# A minibinder against a bacterial 3-hydroxyacyl-[acyl-carrier-protein] dehydratase

Target sequence: MNWDKEKIKSILPHREPFLFIDEVIEIDGTKKVVAIKNIKDNESFFEGHFPGKPIMPGVLIIEAMAQASIILYYICKPEIAKSHPNYYLGKIKAEFLSPVLPGDKLILETNNVKIIDEAGVVDALAKVGNRIIAKANFVLGIKKSE

Starting binder, 75 residues: GVELYPYDDRVEVRWPDGSIQTFNLEDAVEAEVIYNGKPSTHYKWMFKYKDKYYFLVLAIDENGEKRASLILLSN

Backbone model:
């Protein structure tokens, strides 16, 4: 079952230029969500990064992983997620192993380590084809709107 | 162009129009990053300036060397 951009926007508060999820391609119970971001040739973040050698900044890969993890949180805690809480990143550990280039299809796998009402611990993996791009572990914080 | 000045407790962004924005490390999202086996600490901020959206990143390596970068997301 695949989610398109309209379904994703019904869950994520993010909008362009901060929306880094184009499609959800796998949901495995409450254990895993797999999402996709198609990296266009003309993305603004390639300007200056780097002249003659466009590479997606690592901070944006982390942001994409975080947005995918919000979808995982929704699967686990749909009633809280539907109330449109505030999401924030706590502790982040990340390792970057290979670059993301224009034209790549960035695959974002997020795995549920522990999700409760106010927080989630997530392991994430970014891939392009069979290349491992990045690995991360982070805390997703959830704070109800007042 | 735009100039980035990292200090011990903040980063200043100096725009070509002469305006200056200050980003305090205490307000950043902090990440431990490993790139090619080399650890660093990254501080990042997301902000808007003249209808354009940016991430500002300060990376501090294991030797204390600072490198700042500014990433345009889109207008």

The site on this dehydratase combined an exposed strand edge, around Ile92 to Phe96, with a largely hydrophobic patch formed by Pro17, Phe18, Phe45, Pro57, Val59 and Leu60. The binder's fourth strand paired with the edge, its fifth and sixth strands covered the patch, and its seventh ran alongside target Ser44 and Phe45.

All structures and outcomes here were computed, not measured, with each effect judged by comparing predicted interfaces. Each trial made its swaps in the best design so far, called the template.

## The sheet face and its flanking strands

The first trial put valine in place of Phe55, a sixth-strand residue whose ring lay against target Phe18, Val59, Leu60 and Glu63. The predicted verdict on binding was favorable, and the variant became the template. Valine only grazed target Val59 and Leu60, and binder Glu32 lost its contact with target Lys93. Since fewer contacts did better, the ring may have crowded the target helix.

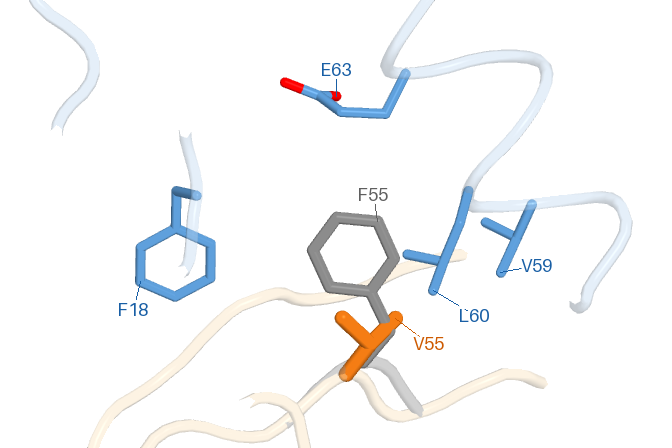
Valine (orange) in place of binder Phe55 (gray), with target Phe18, Val59, Leu60 and Glu63 in blue. Each close-up shows one of several predicted models, with close polar atoms joined by dashes; the text counts only contacts that most of the models share.

Next came asparagine in place of Glu32 and valine in place of Ile71. The glutamate's backbone paired with target Ile92 and Ala94, while the isoleucine rested on target Phe45 and Pro57. The pair was predicted to be very detrimental to binding and was dropped. Those contacts all survived, and binder Leu73 gained one with target Phe45, so the contacts did not explain the loss.

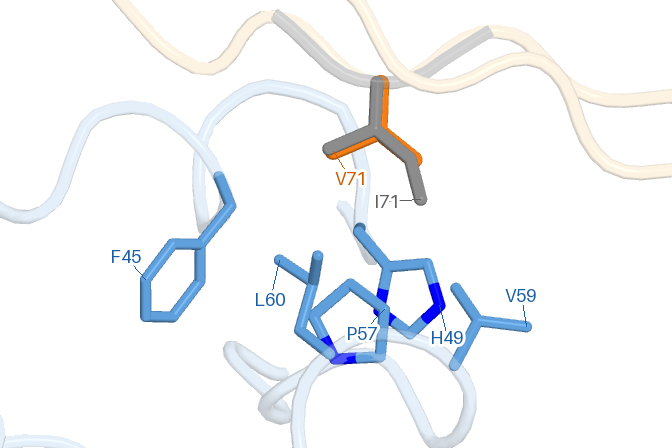
Valine in place of binder Ile71, with target Phe45, His49, Pro57, Val59 and Leu60.

Alanine in place of Val55 trimmed a side chain that only brushed target Val59 and Leu60. The result was likely on par with the template, which kept valine. Alanine just reached target Leu60, and binder Leu72 and Leu73 lost their backbone hydrogen bonds to target Ser44. Being small apparently mattered more here than making contact.

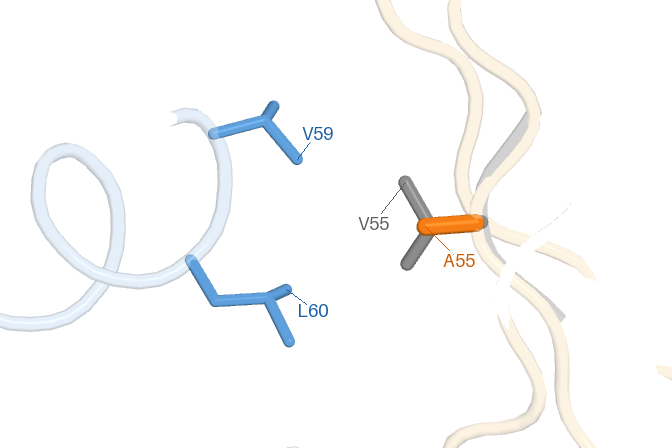
Alanine in place of binder Val55, with target Val59 and Leu60.

The following trial combined tyrosine in place of His42, which had no stable target contact, with phenylalanine in place of Leu72, whose backbone bonded to target Ser44 and Phe45. Together they tightened predicted binding, and both joined the template. The tyrosine reached target Val59, while the phenylalanine kept the backbone bonds and settled against target Ser44. Either ring could have helped by burying more surface.

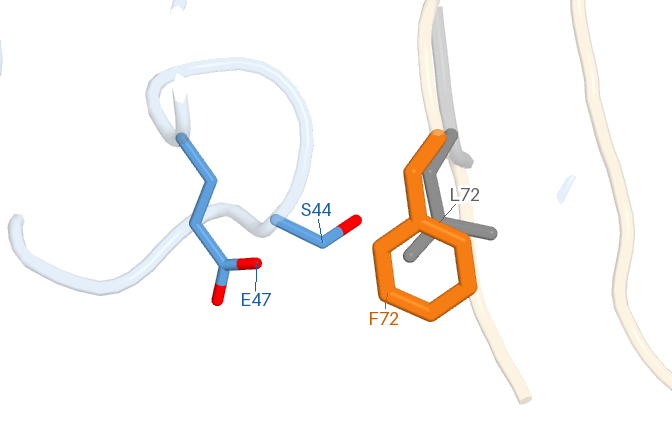
Phenylalanine in place of binder Leu72, with target Ser44 and Glu47.

## The paired edge and the neighboring sheet

Glycine in place of Glu32 came with alanine in place of Val33, changing residues that respectively paired with the target's strand and touched its Phe96. The computed verdict was strongly unfavorable, and the template stood. No reliable bound arrangement emerged, so there were no contacts to read. Glycine and alanine both favor strands less than the residues they replaced, and may have destabilized the pairing edge.

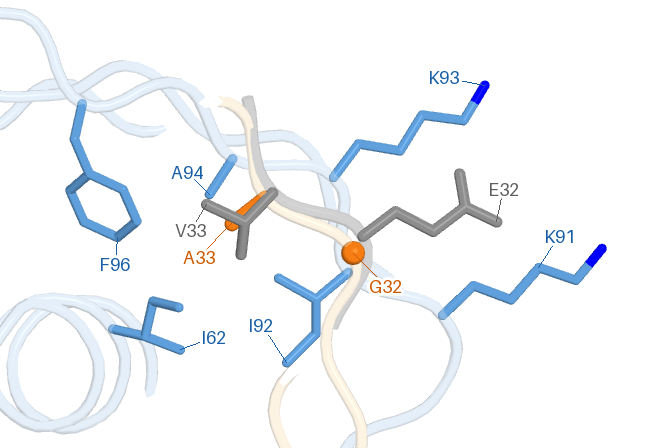
Glycine and alanine in place of binder Glu32 and Val33, with target Ile92, Lys93, Ala94 and Phe96.

Lysine in place of Ile34 was tried with phenylalanine in place of Tyr54. The isoleucine paired with target Ala94 and Phe96 and leaned on Glu95; the tyrosine skimmed target Phe18. The swaps were likely detrimental to binding and were not kept. Local contacts held, but binder Phe72 lost its backbone bond to target Phe45. Binder Ser74 also left target Pro17 and replaced binder Leu73 in bonding to target Ser44. Any attraction between the lysine and target Glu95 seemed insufficient to offset these distant shifts.

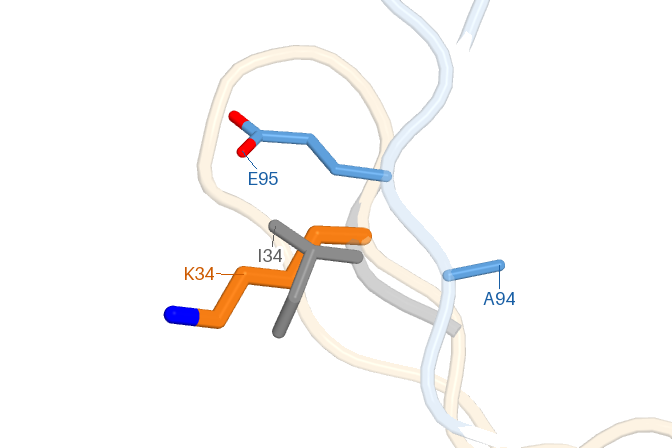
Lysine in place of binder Ile34, with target Ala94 and Glu95.

Proline in place of Met46 altered a fifth-strand residue lying against target Phe18 and Glu63. This was likely a far poorer binder, and it was discarded. Proline retained only target Phe18. Binder Val29 picked up target Ile92, and binder Phe72 traded its bond to target Ser44 for contact with Glu47. Lacking an amide hydrogen and restricting the backbone, proline probably distorted the sheet.

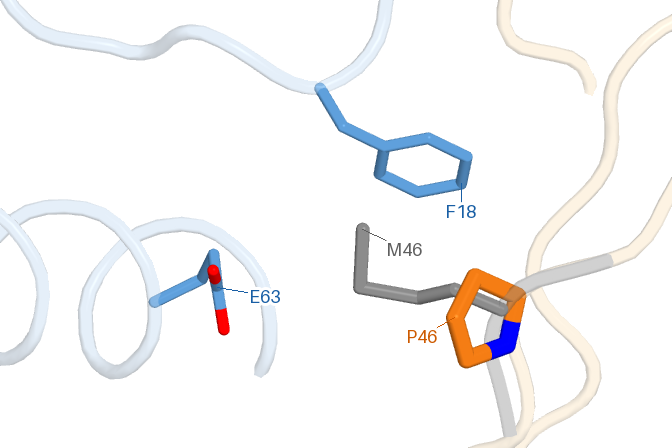
Proline in place of binder Met46, with target Phe18 and Glu63.

Another trial placed tyrosine in place of the strand-pairing Glu32, tryptophan in place of Tyr35, which touched target Phe96, and valine in place of Tyr53, which covered target Pro17 and Phe18. Modelled binding loosened greatly, so none was kept. The new tyrosine added contact with target Lys93 and the tryptophan stayed on Phe96, but the valine no longer reached target Phe18. Losing that aromatic contact was a plausible cause, though it was not isolated.

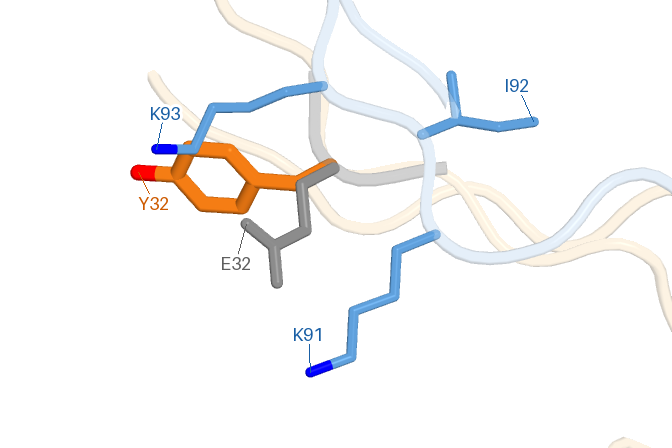
Tyrosine in place of binder Glu32, with target Lys91, Ile92 and Lys93.

The fourth strand then received isoleucine in place of Val29, serine in place of Ala31 and arginine in place of Glu32. The valine had grazed target Leu89 and Ile92, the alanine sat on Ile92, and the glutamate paired with the target's edge. The predicted verdict was strongly unfavorable, leaving the template unchanged. The contacts stayed the same and offered no explanation. A hydroxyl against hydrophobic Ile92, or a positive charge near the target's Lys91 and Lys93, might have been costly.

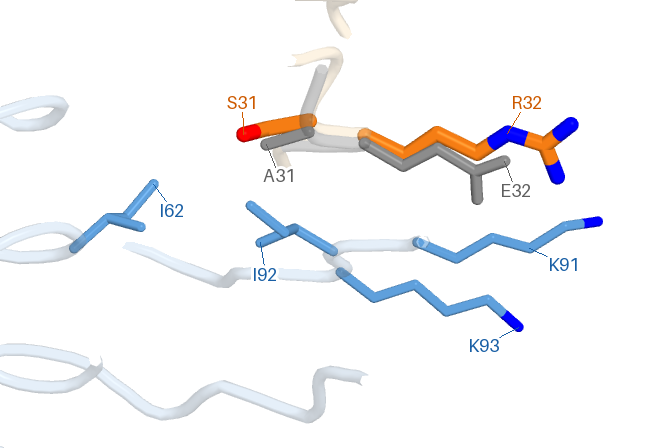
Arginine and serine in place of binder Glu32 and Ala31, with target Ile62, Lys91, Ile92 and Lys93.

## The strand beside target Ser44 and Phe45

Aspartate in place of Phe72 changed a residue that rested on target Ser44 and made backbone bonds to it and to Phe45. The swap was likely detrimental to binding, and phenylalanine stayed. Only the bond to target Ser44 remained, and binder Ser74 left target Pro17. Lost packing, and perhaps repulsion from target Glu47, could account for the decline.

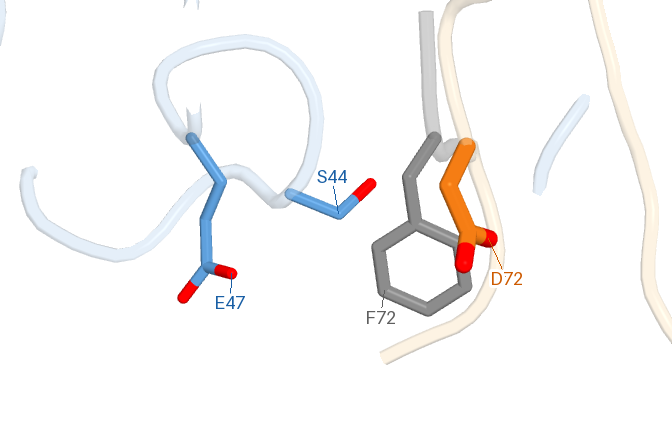
Aspartate in place of binder Phe72, with target Ser44 and Glu47.

Tryptophan in place of Ser74 enlarged a residue that touched target Pro17. This was likely a poorer binder than the template and was set aside. The tryptophan lay against target Ser44 and Glu47, with a backbone bond to the serine. However, binder Phe72 lost its packing on target Ser44 and its bond to Phe45, and binder Leu73 lost its bond to that serine. The large ring seemed to gain contacts at its neighbors' expense.

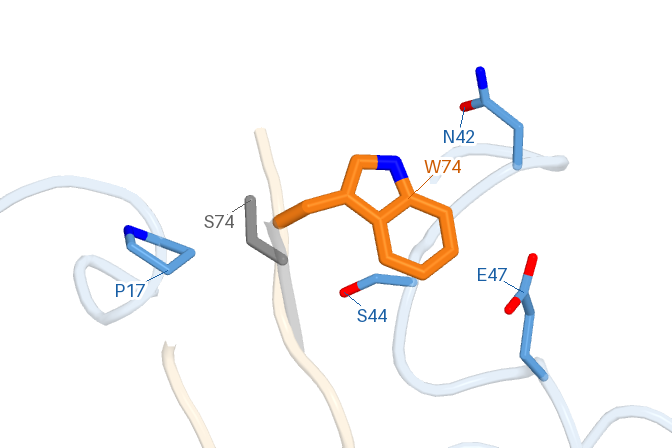
Tryptophan in place of binder Ser74, with target Pro17, Asn42, Ser44 and Glu47.

Isoleucine in place of Glu30, proline in place of Ile71 and phenylalanine in place of Leu73 came together. On the target, the glutamate had skimmed Gly90 and Ile92, the isoleucine touched Phe45 and Pro57, and the leucine covered Pro17, Phe18 and Phe45 while bonding to Ser44. Predicted binding loosened sharply, and the template stood. The phenylalanine added target Phe20 and Leu60 but lost the bond, while binder Tyr53 and Ser74 left target Phe18 and Pro17, respectively. Crowding by the ring or strain from a strand proline may have outweighed the new packing.

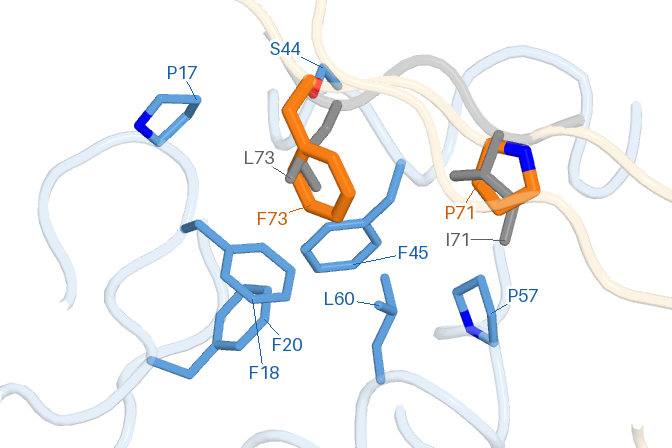
Phenylalanine and proline in place of binder Leu73 and Ile71, with target Pro17, Phe18, Phe20, Phe45, Pro57 and Leu60.

## The target's helix face and strand edge

Glycine in place of Tyr42 accompanied glutamate in place of Lys44. Both old residues touched target Val59, and the lysine formed a salt bridge with target Glu63. The computed verdict was strongly unfavorable, and neither swap was kept. Glycine made no stable contact, and glutamate kept target Val59 without the bridge; contacts also shifted at binder Val55, Leu73 and Ser74. The missing ring, a more flexible strand and repulsion from target Glu63 could each have contributed.

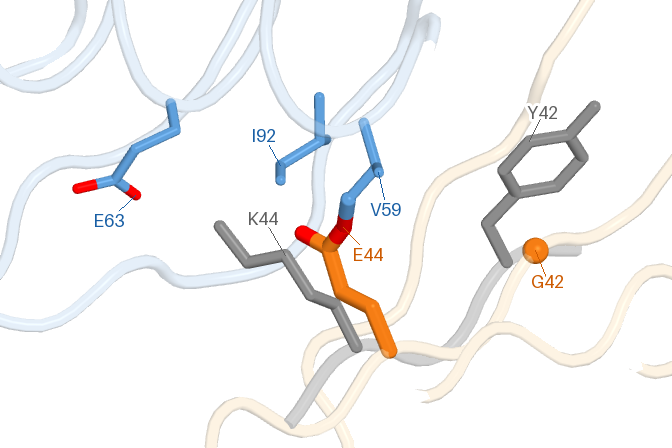
Glutamate and glycine in place of binder Lys44 and Tyr42, with target Val59, Glu63 and Ile92.

Leucine in place of Glu32 and methionine in place of Ile34 changed the residues whose backbones paired with target Ile92, Ala94 and Phe96. The combination was likely detrimental to binding and was dropped. The pairing and the contact with target Glu95 persisted, leaving no visible cause.

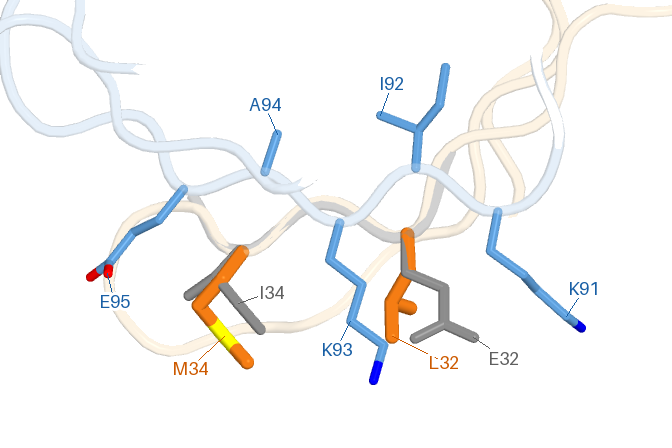
Methionine and leucine in place of binder Ile34 and Glu32, with target Lys91 through Glu95.

Methionine in place of Ile34, beside target Glu95, was then combined with tryptophan in place of Tyr53, over target Pro17 and Phe18. This was likely a poorer binder, so the template remained. Methionine preserved the isoleucine's contacts, whereas tryptophan lost target Phe18, as valine had. That suggested a particular fit for tyrosine, although the methionine could also have been responsible.

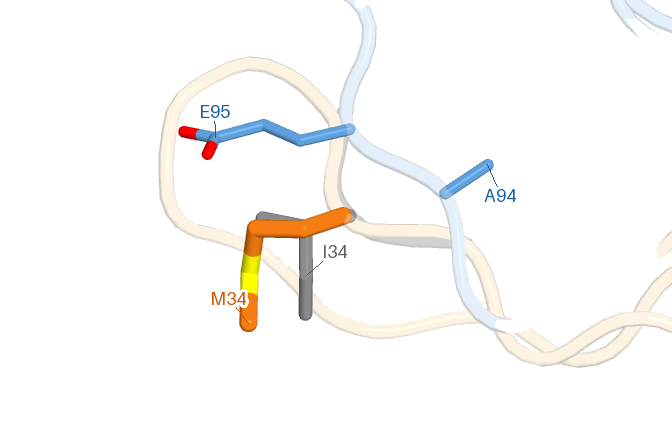
Methionine in place of binder Ile34, with target Ala94 and Glu95.

Valine in place of Glu30 removed a charge that only brushed target Gly90 and Ile92. The swap preserved predicted binding, and the template kept glutamate. Valine made the same glancing contacts, as might be expected of a peripheral position.

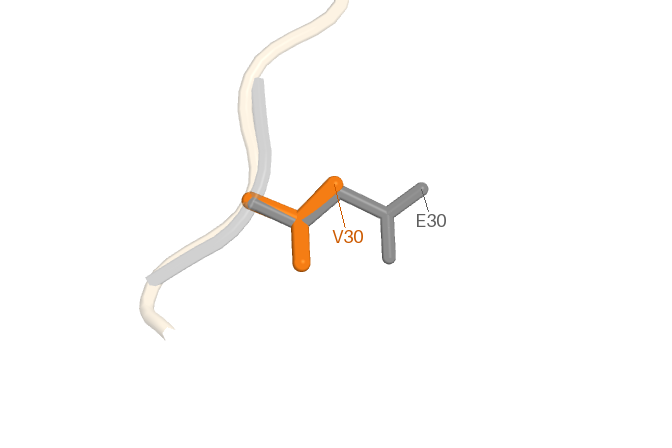
Valine in place of binder Glu30, with no target residue near enough to be drawn.

The next trial put serine in place of Lys44, arginine in place of Ser69 and glycine in place of Ser74. The lysine had touched target Val59 and bridged to Glu63, binder Ser69 had no stable partner, and binder Ser74 touched target Pro17. The predicted verdict was favorable, and all three entered the template. The arginine reached target His49, while the new serine and glycine made only light contact. The salt bridge disappeared, as did the bonds from binder Phe72 and Leu73 to target Ser44, so these appeared dispensable. The arginine's reach may have helped, but no swap was tested alone.

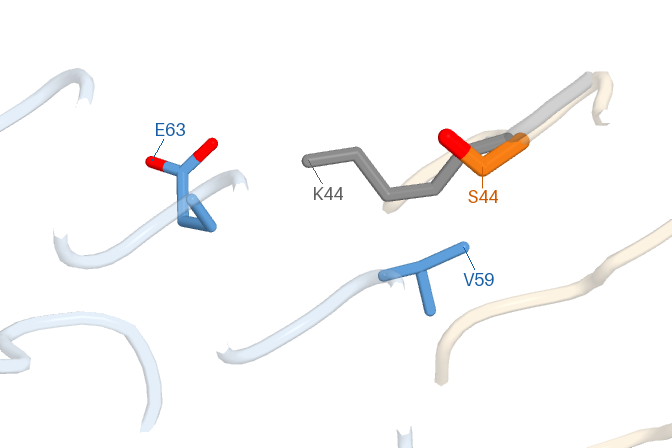
Serine in place of binder Lys44, with target Val59 and Glu63.

Arginine in place of Ser19 came with threonine in place of both Val29 and Ile34. The serine had no stable target contact, the valine now rested on target Leu89, and the isoleucine paired with the target's edge beside Glu95. The set was likely neutral for binding and was not adopted. Contacts were unchanged, perhaps because threonine shares the strand-favoring beta branch of valine and isoleucine.

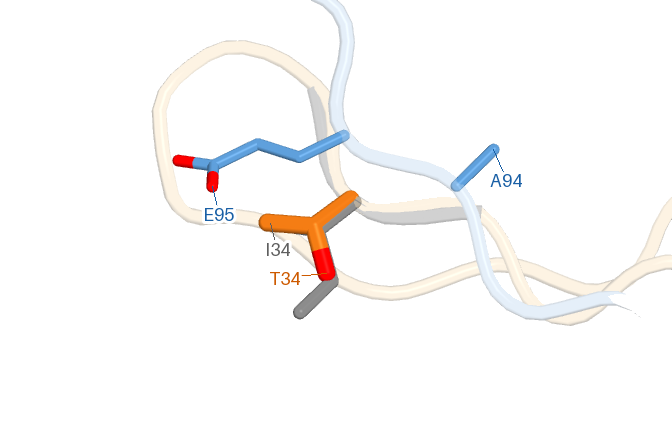
Threonine in place of binder Ile34, with target Ala94 and Glu95.

Valine in place of Tyr5, which had no lasting target contact, was tried with threonine in place of Ile34 and glutamine in place of Tyr35, which lay on target Glu95 and Phe96, respectively. The variant was likely on par with the template, which was retained. Threonine kept the backbone pairing but lost target Glu95, and glutamine still reached target Phe96. The pairing seemed to matter more than those particular side chains.

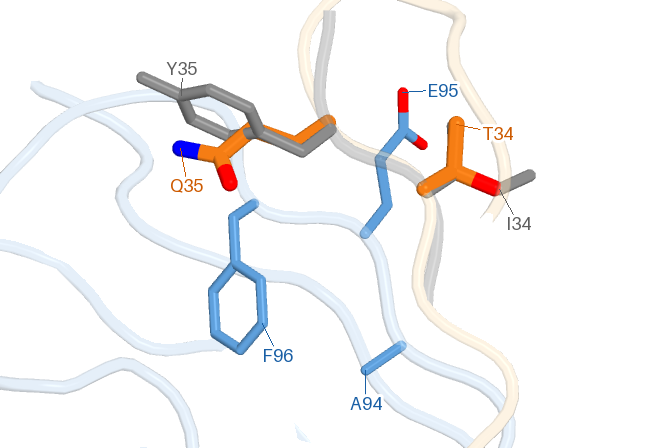
Threonine and glutamine in place of binder Ile34 and Tyr35, with target Ala94, Glu95 and Phe96.

## The whole interface

The best design carried binder Tyr42, Ser44, Val55, Arg69, Phe72 and Gly74. It was predicted to bind far better than the starting design, and its interface was modelled with confidence.

Best design: GVELYPYDDRVEVRWPDGSIQTFNLEDAVEAEVIYNGKPSTYYSWMFKYKDKYYVLVLAIDENGEKRARLIFLGN

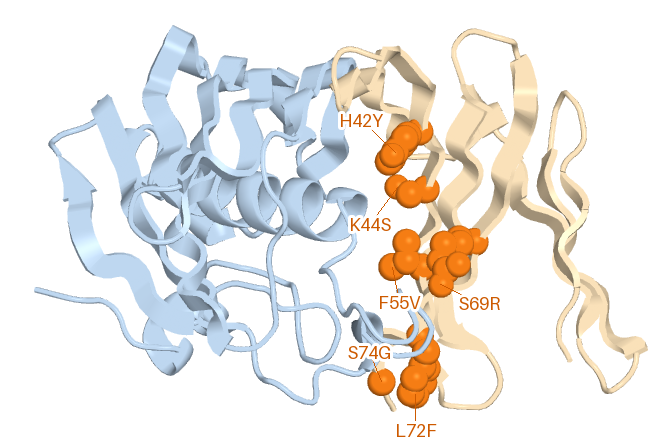
The final complex, with the target pale blue, the binder pale orange and side chains that differ from the start as orange spheres.

The predictions favored an intact binder strand whose positions 32 and 34 paired with target Ile92, Ala94 and Phe96, supported by Ala31 and Val33. Beta-branched isoleucine or threonine suited position 34. Every variant lacking binder Glu32 fared worse, possibly because of the nearby target lysines, although that residue was never changed alone.

Over the hydrophobic patch, they favored a small side chain at binder position 55, with Met46, Tyr53, Ile71 and Leu73 supplying the packing. Aromatic rings at 42 and 72 were favored as a pair, and arginine at 69 together with small residues at 44 and 74. Position 30 tolerated valine, and position 35 glutamine.

The predictions argued against proline in the contacting strands, bulky rings at 55 or 74, and aspartate at 72, and less directly against glycine at 32 or 42 and glutamate at 44. Designs could give up hydrogen bonds to target Ser44, but every one that lost the backbone bond from binder position 72 to target Phe45 was predicted to bind less well.